# Minibinder substitutions against a Paenibacillus DUF4304 protein

The target is a DUF4304 domain-containing protein from Paenibacillus.

Target sequence: MSENILTSSEINQIYKEIIVDVYEALKPLGFRKKGVLNLVRIDGCMYQKMNFQKHTYSPLMTLNVTFRPLFLKNTEDNTLESSKRLCFFESDLHNWYEIQLNYKETSNKIIKLIIDKVLPYYDGLNTSKLVLEKLSELPSYLHQQLILFSALKEHDSEISSRYLDIILQGLHDHKKDVEGINSDVSGFNNGIKYYSDLKLMVDNKNFAEIDLLLLGYEGEFLKKVKKFF

Starting binder sequence: MTDKELLEVLRELKEEVYEKIKDGKPSESEKEDMEEILILADQIEDAIEEGDDDELLEVLFKLAFSQFLRKKFRSFWVKLYKFYEYYKK

Structure prediction before any mutation:
Amino acid sequence: MSENILTSSEINQIYKEIIVDVYEALKPLGFRKKGVLNLVRIDGCMYQKMNFQKHTYSPLMTLNVTFRPLFLKNTEDNTLESSKRLCFFESDLHNWYEIQLNYKETSNKIIKLIIDKVLPYYDGLNTSKLVLEKLSELPSYLHQQLILFSALKEHDSEISSRYLDIILQGLHDHKKDVEGINSDVSGFNNGIKYYSDLKLMVDNKNFAEIDLLLLGYEGEFLKKVKKFF
Amino acid sequence: MTDKELLEVLRELKEEVYEKIKDGKPSESEKEDMEEILILADQIEDAIEEGDDDELLEVLFKLAFSQFLRKKFRSFWVKLYKFYEYYKK
């Protein structure tokens, strides 16, 4: 009954062996290692990342599924990755996967979920056009940057202007709330200026300048990640 | 402020988020925003356990600047923003 209690060292070793099994299955599909805990791929205009996570108190693990466009603004205060936990693809918010001596069963389950659910999710969102089709009419705080930069990439003035207005209003509201807790708000001015300048470019339909901006962001990001490929 | 106090705030936040997903009938986009909070909270806890101060600050920034947290879980946002300011120094 309780004879399957694993030591911390055994849990860590089996966890890493599961990661290797998943990597070996996905390597032929273009995934590469970023450190010990991440599998990454560039597909279309998106950087796709799967981040392994071990549970703090139990012999359990999961996988965080994320992606971002290559052309997002690449500052520390503005980097975005959209995330889902692996169990969200099987509609169970609480399910984690067992780190156990018979770990091949866990490896195979994770691999099957990735192939059957995660890869189609990535395929359905691997271009800026698909992002706009699927996400731009959903009211989510999480996707505002993703939608804005996808709209900029597609030269969509209406969606770009709408999301710039949403983001600018959010920055002003956030600044007011930070003032309300007596904290320093000087850092919001740079963000407000940035998105205001970008809105002017969109309003003037200056997508040639916007394209140069996005190309620069993409180049900077690719320099950051190319060593993993 | 201490890592233990932050862990307790995160535990309470996760409990409330799980309860609202289960019983609060969130829209699909609200559920997605709540799911992100759960992931970020877990990542902060892992960063504390591993002693990874750079990761701790990076993920705490994402929570402190979450518009959804600020609007829908305001008392937690106030606490987490103060933790962010503490760790940023």

Every effect below comes from comparing predicted interfaces, so structures and outcomes alike are computed, not measured.

## 1. E36D, D42N, Q67S, K82R

With E36D, D42N, Q67S and K82R, predicted affinity falls relative to the starting binder, which serves as the reference. Neutral N42 gives up the salt bridge to target R85 and meets target Q53 instead, while the short S67 loses the hydrogen bond to target Q144. D36 still rests on target L142, and R82 keeps the hydrogen bonds to target I181 and S183. The lost charge pair may contribute, but no substitution is isolated.

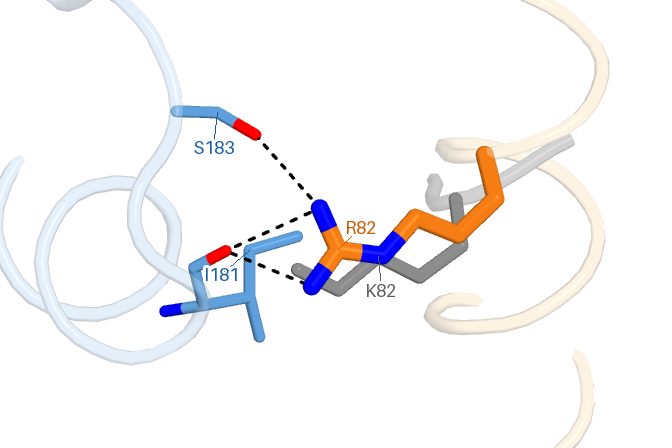
K82R beside target I181 and S183, with the old side chain gray, the new one orange and target residues blue. Throughout, dashed lines are the polar contacts of just the one model drawn; the description keeps to bonds found in a majority of the models.

## 2. Y18W, D33E

Y18W and D33E leave predicted affinity about level, and the reference stays. Both preserve the local chemistry. Tryptophan lies against target H94 as tyrosine does. Glutamate keeps the hydrogen bond to target S140, while its backbone partner changes from target L142 to Y141.

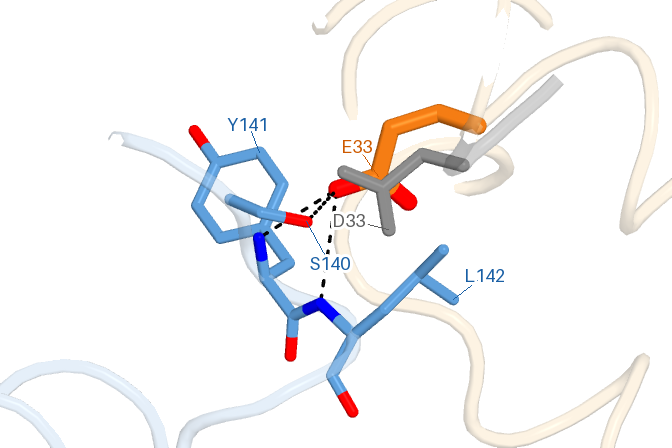
D33E with target S140, Y141 and L142.

## 3. K31S, E35L, L38I, R74L

This mutant carries K31S, E35L, L38I and R74L, and its predicted affinity falls. Leucine at binder position 74 cannot replace arginine's salt bridge to target D177, a plausible cause. L35 adds target L93 to its contact with target F88, apparently without making up the loss. Binder positions 31 and 38 have little or no contact before or after.

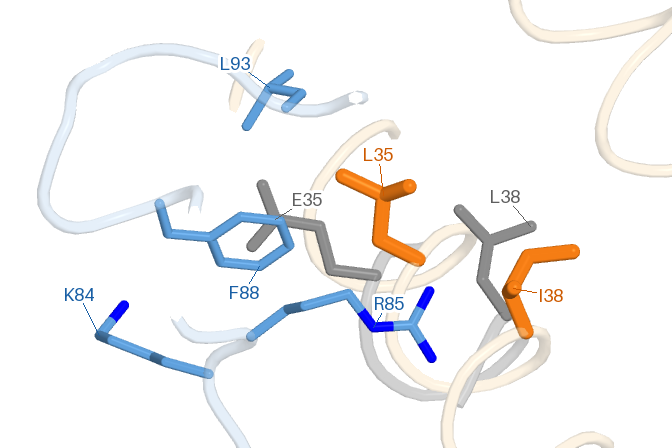
E35L and L38I near target K84, R85, F88 and L93.

## 4. K31R, D33N, F65Q, R70K

Combining K31R, D33N, F65Q and R70K makes predicted affinity fall sharply. The mutant cannot be placed reliably on the target, so its contacts are unknown. In the reference, D33 hydrogen-bonds to target S140 and L142, F65 lies against target H174 and F188, and R70 pairs with target D177. Putting a polar amide in place of the F65 ring may disrupt an aromatic cluster, though the substitutions cannot be separated.

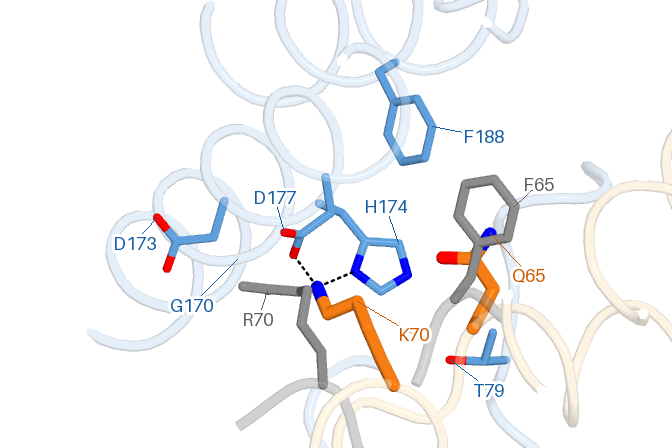
R70K and F65Q with target residues including H174, D177 and F188.

## 5. E32K, D33A, E35T, F68R

Under E32K, D33A, E35T and F68R, predicted affinity falls. Reversing the charge at binder position 32 removes the salt bridge to target K84, and A33 has no carboxylate to bond with target S140 or L142. T35 leaves target F88, and R68 only grazes target Y141. The binder also shifts on the target, probably because so many neighbouring contacts go at once.

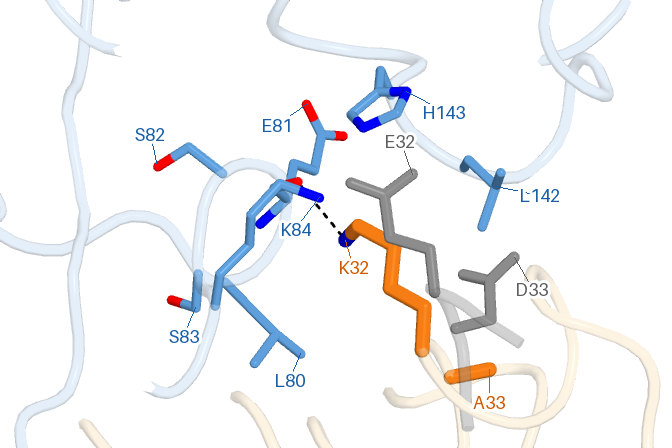
E32K and D33A with target L80 to K84, L142 and H143.

## 6. K22E, D46Q

With K22E and D46Q, predicted affinity rises, and this mutant becomes the reference. Binder K22 has no lasting contact, whereas E22 hydrogen-bonds to target H94, whose ring can donate to a carboxylate. Q46 loses aspartate's hydrogen bond to target Q53 and only brushes target Q53, K54 and T56. Binder I39 also gains contact with target F88. The new bond from E22 seems the likelier source of the gain, but neither substitution is tested alone.

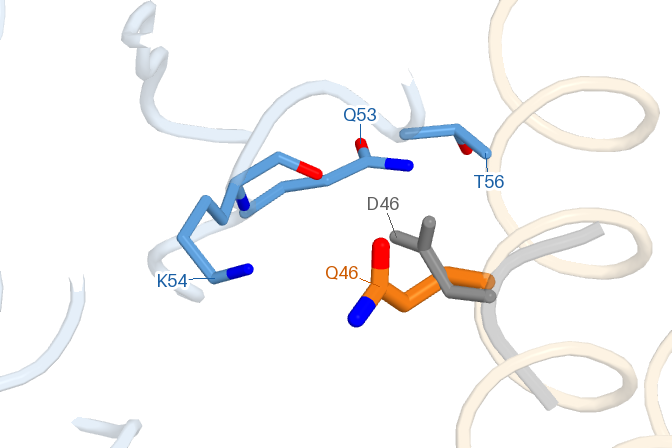
D46Q beside target Q53, K54 and T56.

## 7. E36Y, Y81F

Adding E36Y and Y81F makes little difference to predicted affinity, so the reference stands. Y36 trades a hydrogen bond to the backbone of target S83 for packing against that residue, and stays on target L142. F81 keeps target V178 and I181 and adds target S83, suggesting that the ring matters more here than the hydroxyl.

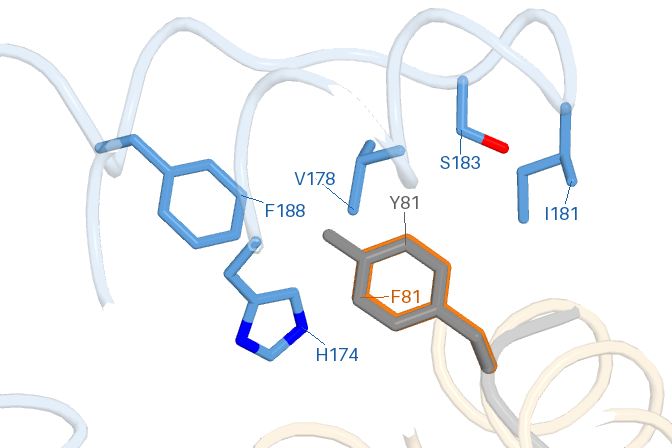
Y81F among target H174, V178, I181, S183 and F188.

## 8. D33N, E35S, E58D, Q67W

For D33N, E35S, E58D and Q67W, predicted affinity holds steady, and none is kept. N33 loses the hydrogen bonds to target S140 and L142, S35 leaves target F88, and D58 no longer reaches target N78. W67 stays on target Y141 but drops the bond to target Q144. Contacts gained elsewhere, including a hydrogen bond from binder S29 to target Y141, may compensate, but they do not clearly explain the result.

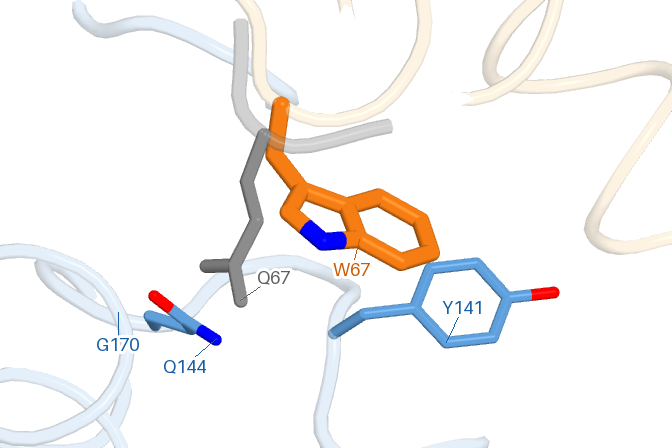
Q67W with target Y141, Q144 and G170.

## 9. D33T, E35D, L38A, F68L

D33T, E35D, L38A and F68L together bring a fall in predicted affinity. T33 still touches target Y141 and L142 but makes none of aspartate's hydrogen bonds. The shorter D35 loses target F88, L68 loses target Y141, and A38 remains peripheral. Mutant 8 tolerates similar losses at binder positions 33 and 35, which points tentatively to the missing F68 ring.

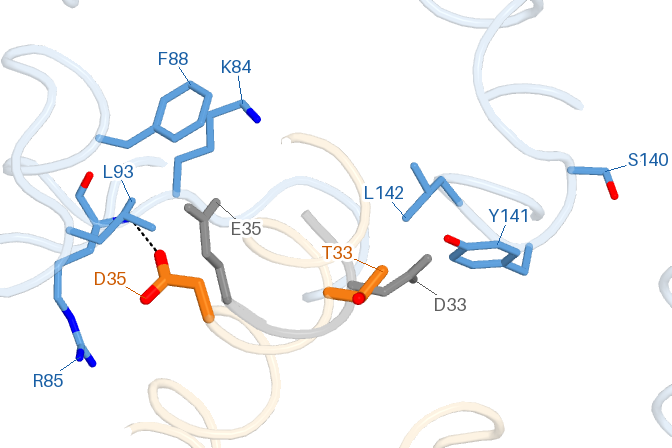
D33T and E35D with target residues including F88, S140, Y141 and L142.

## 10. E49S, K82V

After E49S and K82V, predicted affinity is essentially unchanged, and the reference remains. Binder position 49 only skims target T56 in either form. V82 loses lysine's hydrogen bonds to target S183 and the backbone of target I181. Those bonds appear dispensable, unless a new one from the binder's Q46 backbone to target T56 offsets them.

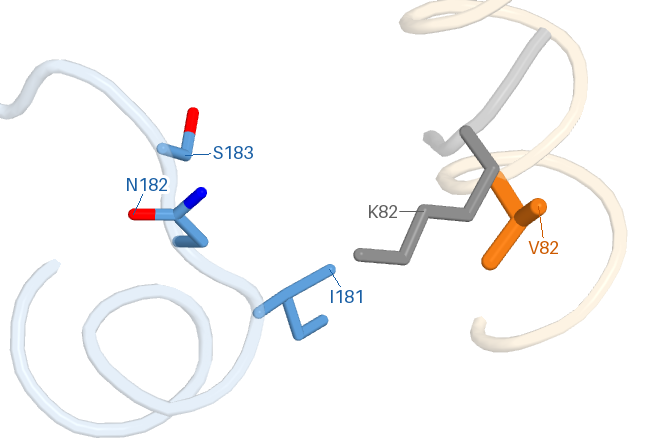
K82V next to target I181, N182 and S183.

## 11. Q43Y, Q46I, R70E, R74K

The mutant with Q43Y, Q46I, R70E and R74K roughly matches the reference in predicted affinity and does not replace it. Y43 hydrogen-bonds to target N51 and N64 and reaches target L80, while I46 settles against target Q53. E70 replaces a salt bridge with a like charge beside target D177, although K74 keeps its own bridge to that residue. Gains around binder position 43 may cancel the repulsion.

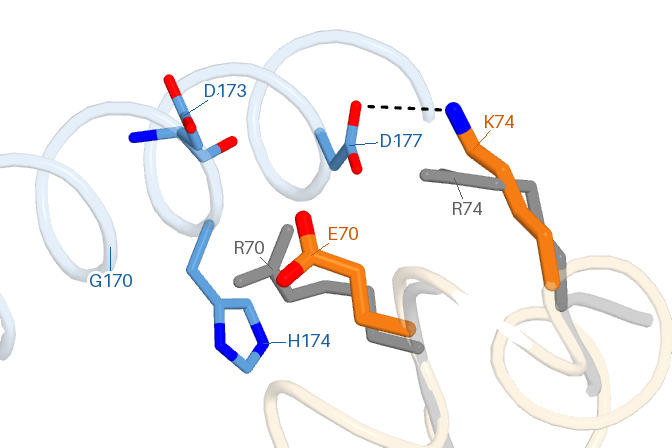
R70E and R74K with target G170, D173, H174 and D177.

## 12. E35L, E36D, F68Y, R70P

When E35L, E36D, F68Y and R70P are introduced, predicted affinity falls. P70 loses the salt bridge to target D177 and most contact with target H174, which binder F65 also leaves. Since mutant 11 manages without that bridge, proline's tendency to distort a helix may matter more. D36 loses the bond to the backbone of target S83, another possible cost. L35 touches target F88 and L93, and Y68 stays on target Y141.

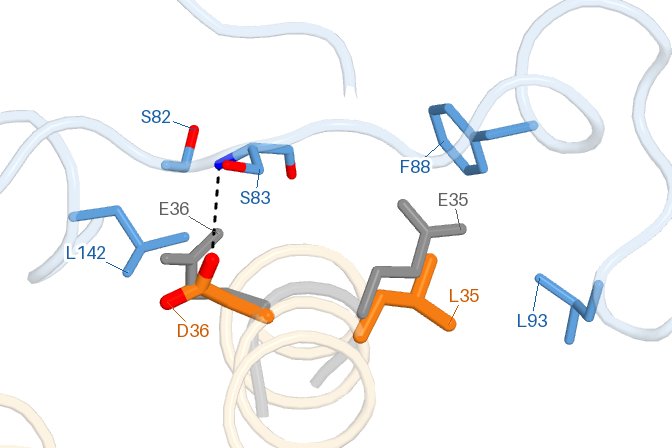
E36D and E35L near target S82, S83, F88, L93 and L142.

## 13. I21V, K71R

I21V and K71R produce no clear change in predicted affinity and are not retained. V21 still meets target L93. R71 adds a hydrogen bond to target Y141 and a salt bridge to target D173. Meanwhile, binder E36 loses its bond to target S83 and binder I39 leaves target F88, which may offset those gains.

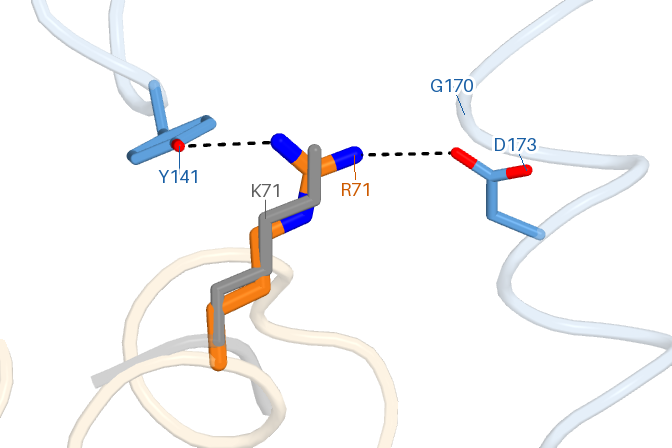
K71R with target Y141, G170 and D173.

## 14. S29W, I39H, K71V, W77H

With S29W, I39H, K71V and W77H, predicted affinity falls steeply. No dependable binding arrangement emerges. In the reference, I39 lies across target S83, K84, R85 and F88, and W77 covers target D177, V178 and I181, so the more polar histidine may suit neither site. Tryptophan could also crowd target P139 and S140, and valine may not reach target Y141 as K71 does.

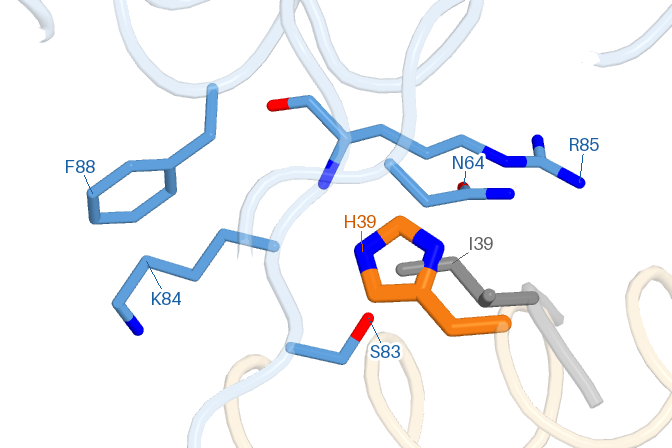
I39H among target N64, S83, K84, R85 and F88.

## 15. S29G, E32V, E36Y, F65Y

This mutant carries S29G, E32V, E36Y and F65Y, and its predicted affinity rises, making it the reference. V32 gives up the salt bridge to target K84 and nestles against target S140, L142 and H143. Y36 rests on target S83 and L142, Y65 keeps target H174 and F188, and G29 has only faint contact with target P139 and S140. Replacing two carboxylates with less polar groups plausibly suits the hydrophobic target L142. E36Y brings no gain in mutant 7, so it is probably insufficient alone.

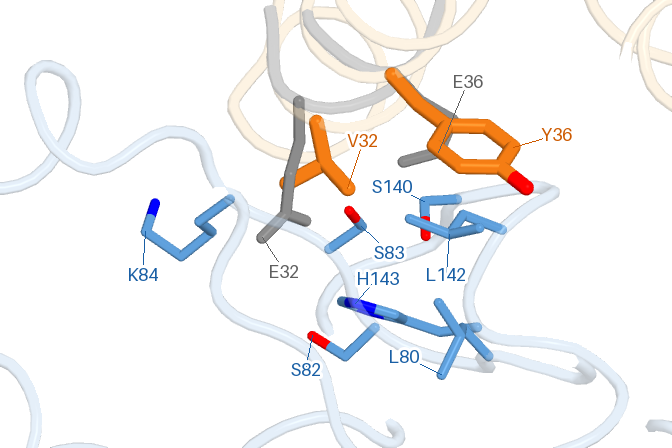
E32V and E36Y with target residues including S83, K84, L142 and H143.

## 16. Y36H, I39E

Y36H and I39E cause predicted affinity to fall. H36 keeps target L142 but exchanges target S83 for L80. E39 hydrogen-bonds to target S83 and the backbone of target R85, while binder W77 loses target V178. The new bonds may not repay the cost of removing water from a carboxylate at a site that isoleucine otherwise fills.

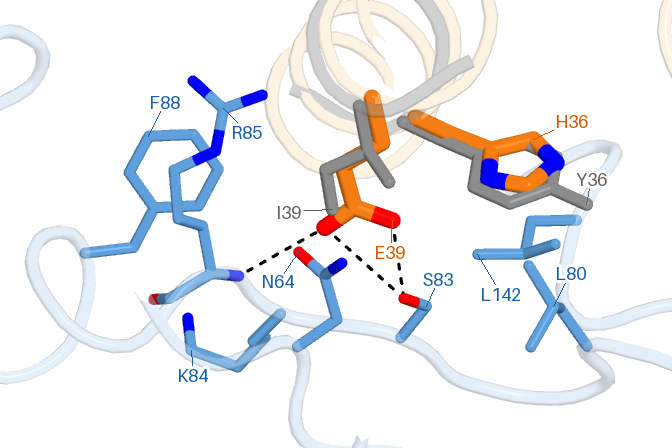
I39E and Y36H with target residues including L80, S83, R85 and L142.

## Final design

Mutant 15 is the best overall. It carries K22E, S29G, E32V, E36Y, D46Q and F65Y, its modelled interface is confident, and its predicted affinity is far above that of the start.

Final sequence: MTDKELLEVLRELKEEVYEKIEDGKPSEGEKVDMEYILILADQIEQAIEEGDDDELLEVLFKLAYSQFLRKKFRSFWVKLYKFYEYYKK

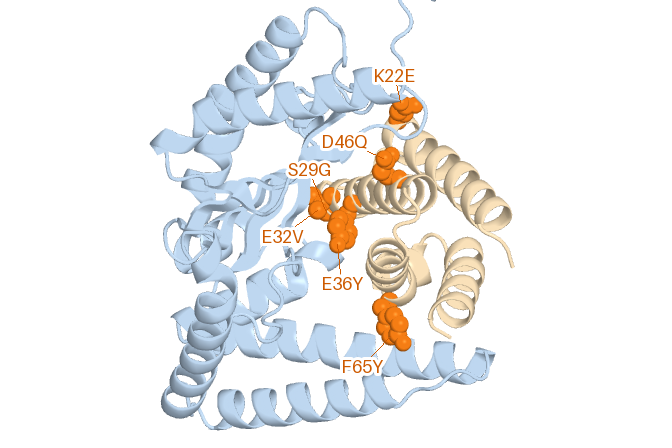
The whole final complex, with the target pale blue, the binder pale orange and side chains that differ from the start as orange spheres.

## What the target wants from a binder

Every mutant combines substitutions, so preferences at single positions are inferences. In the binder's second helix, the predictions favor nonpolar packing: V32 and Y36 around target L142, and I39 across target S83 to R85. They also favor binder carboxylates at position 22, facing target H94, and position 42, facing target R85. Binder D33 bonds to the backbone of target Y141 and L142, though glutamate and, in one of two settings, asparagine are tolerated.

Further along the binder, the favored designs keep aromatic rings: Y65 against target H174 and F188, F68 against target Y141, and W77 and Y81 around target V178. A positive side chain at binder position 74 pairs with target D177. Binder R70 does too, but its charge appears more negotiable, as does the side chain at position 82.

The predictions disfavor combinations that put histidine or glutamate at binder position 39, aspartate at 36, glutamine at 65 or proline at 70, or that replace F68. Extra hydrogen bonds and salt bridges do not reliably raise predicted affinity, especially when they come at the expense of existing packing.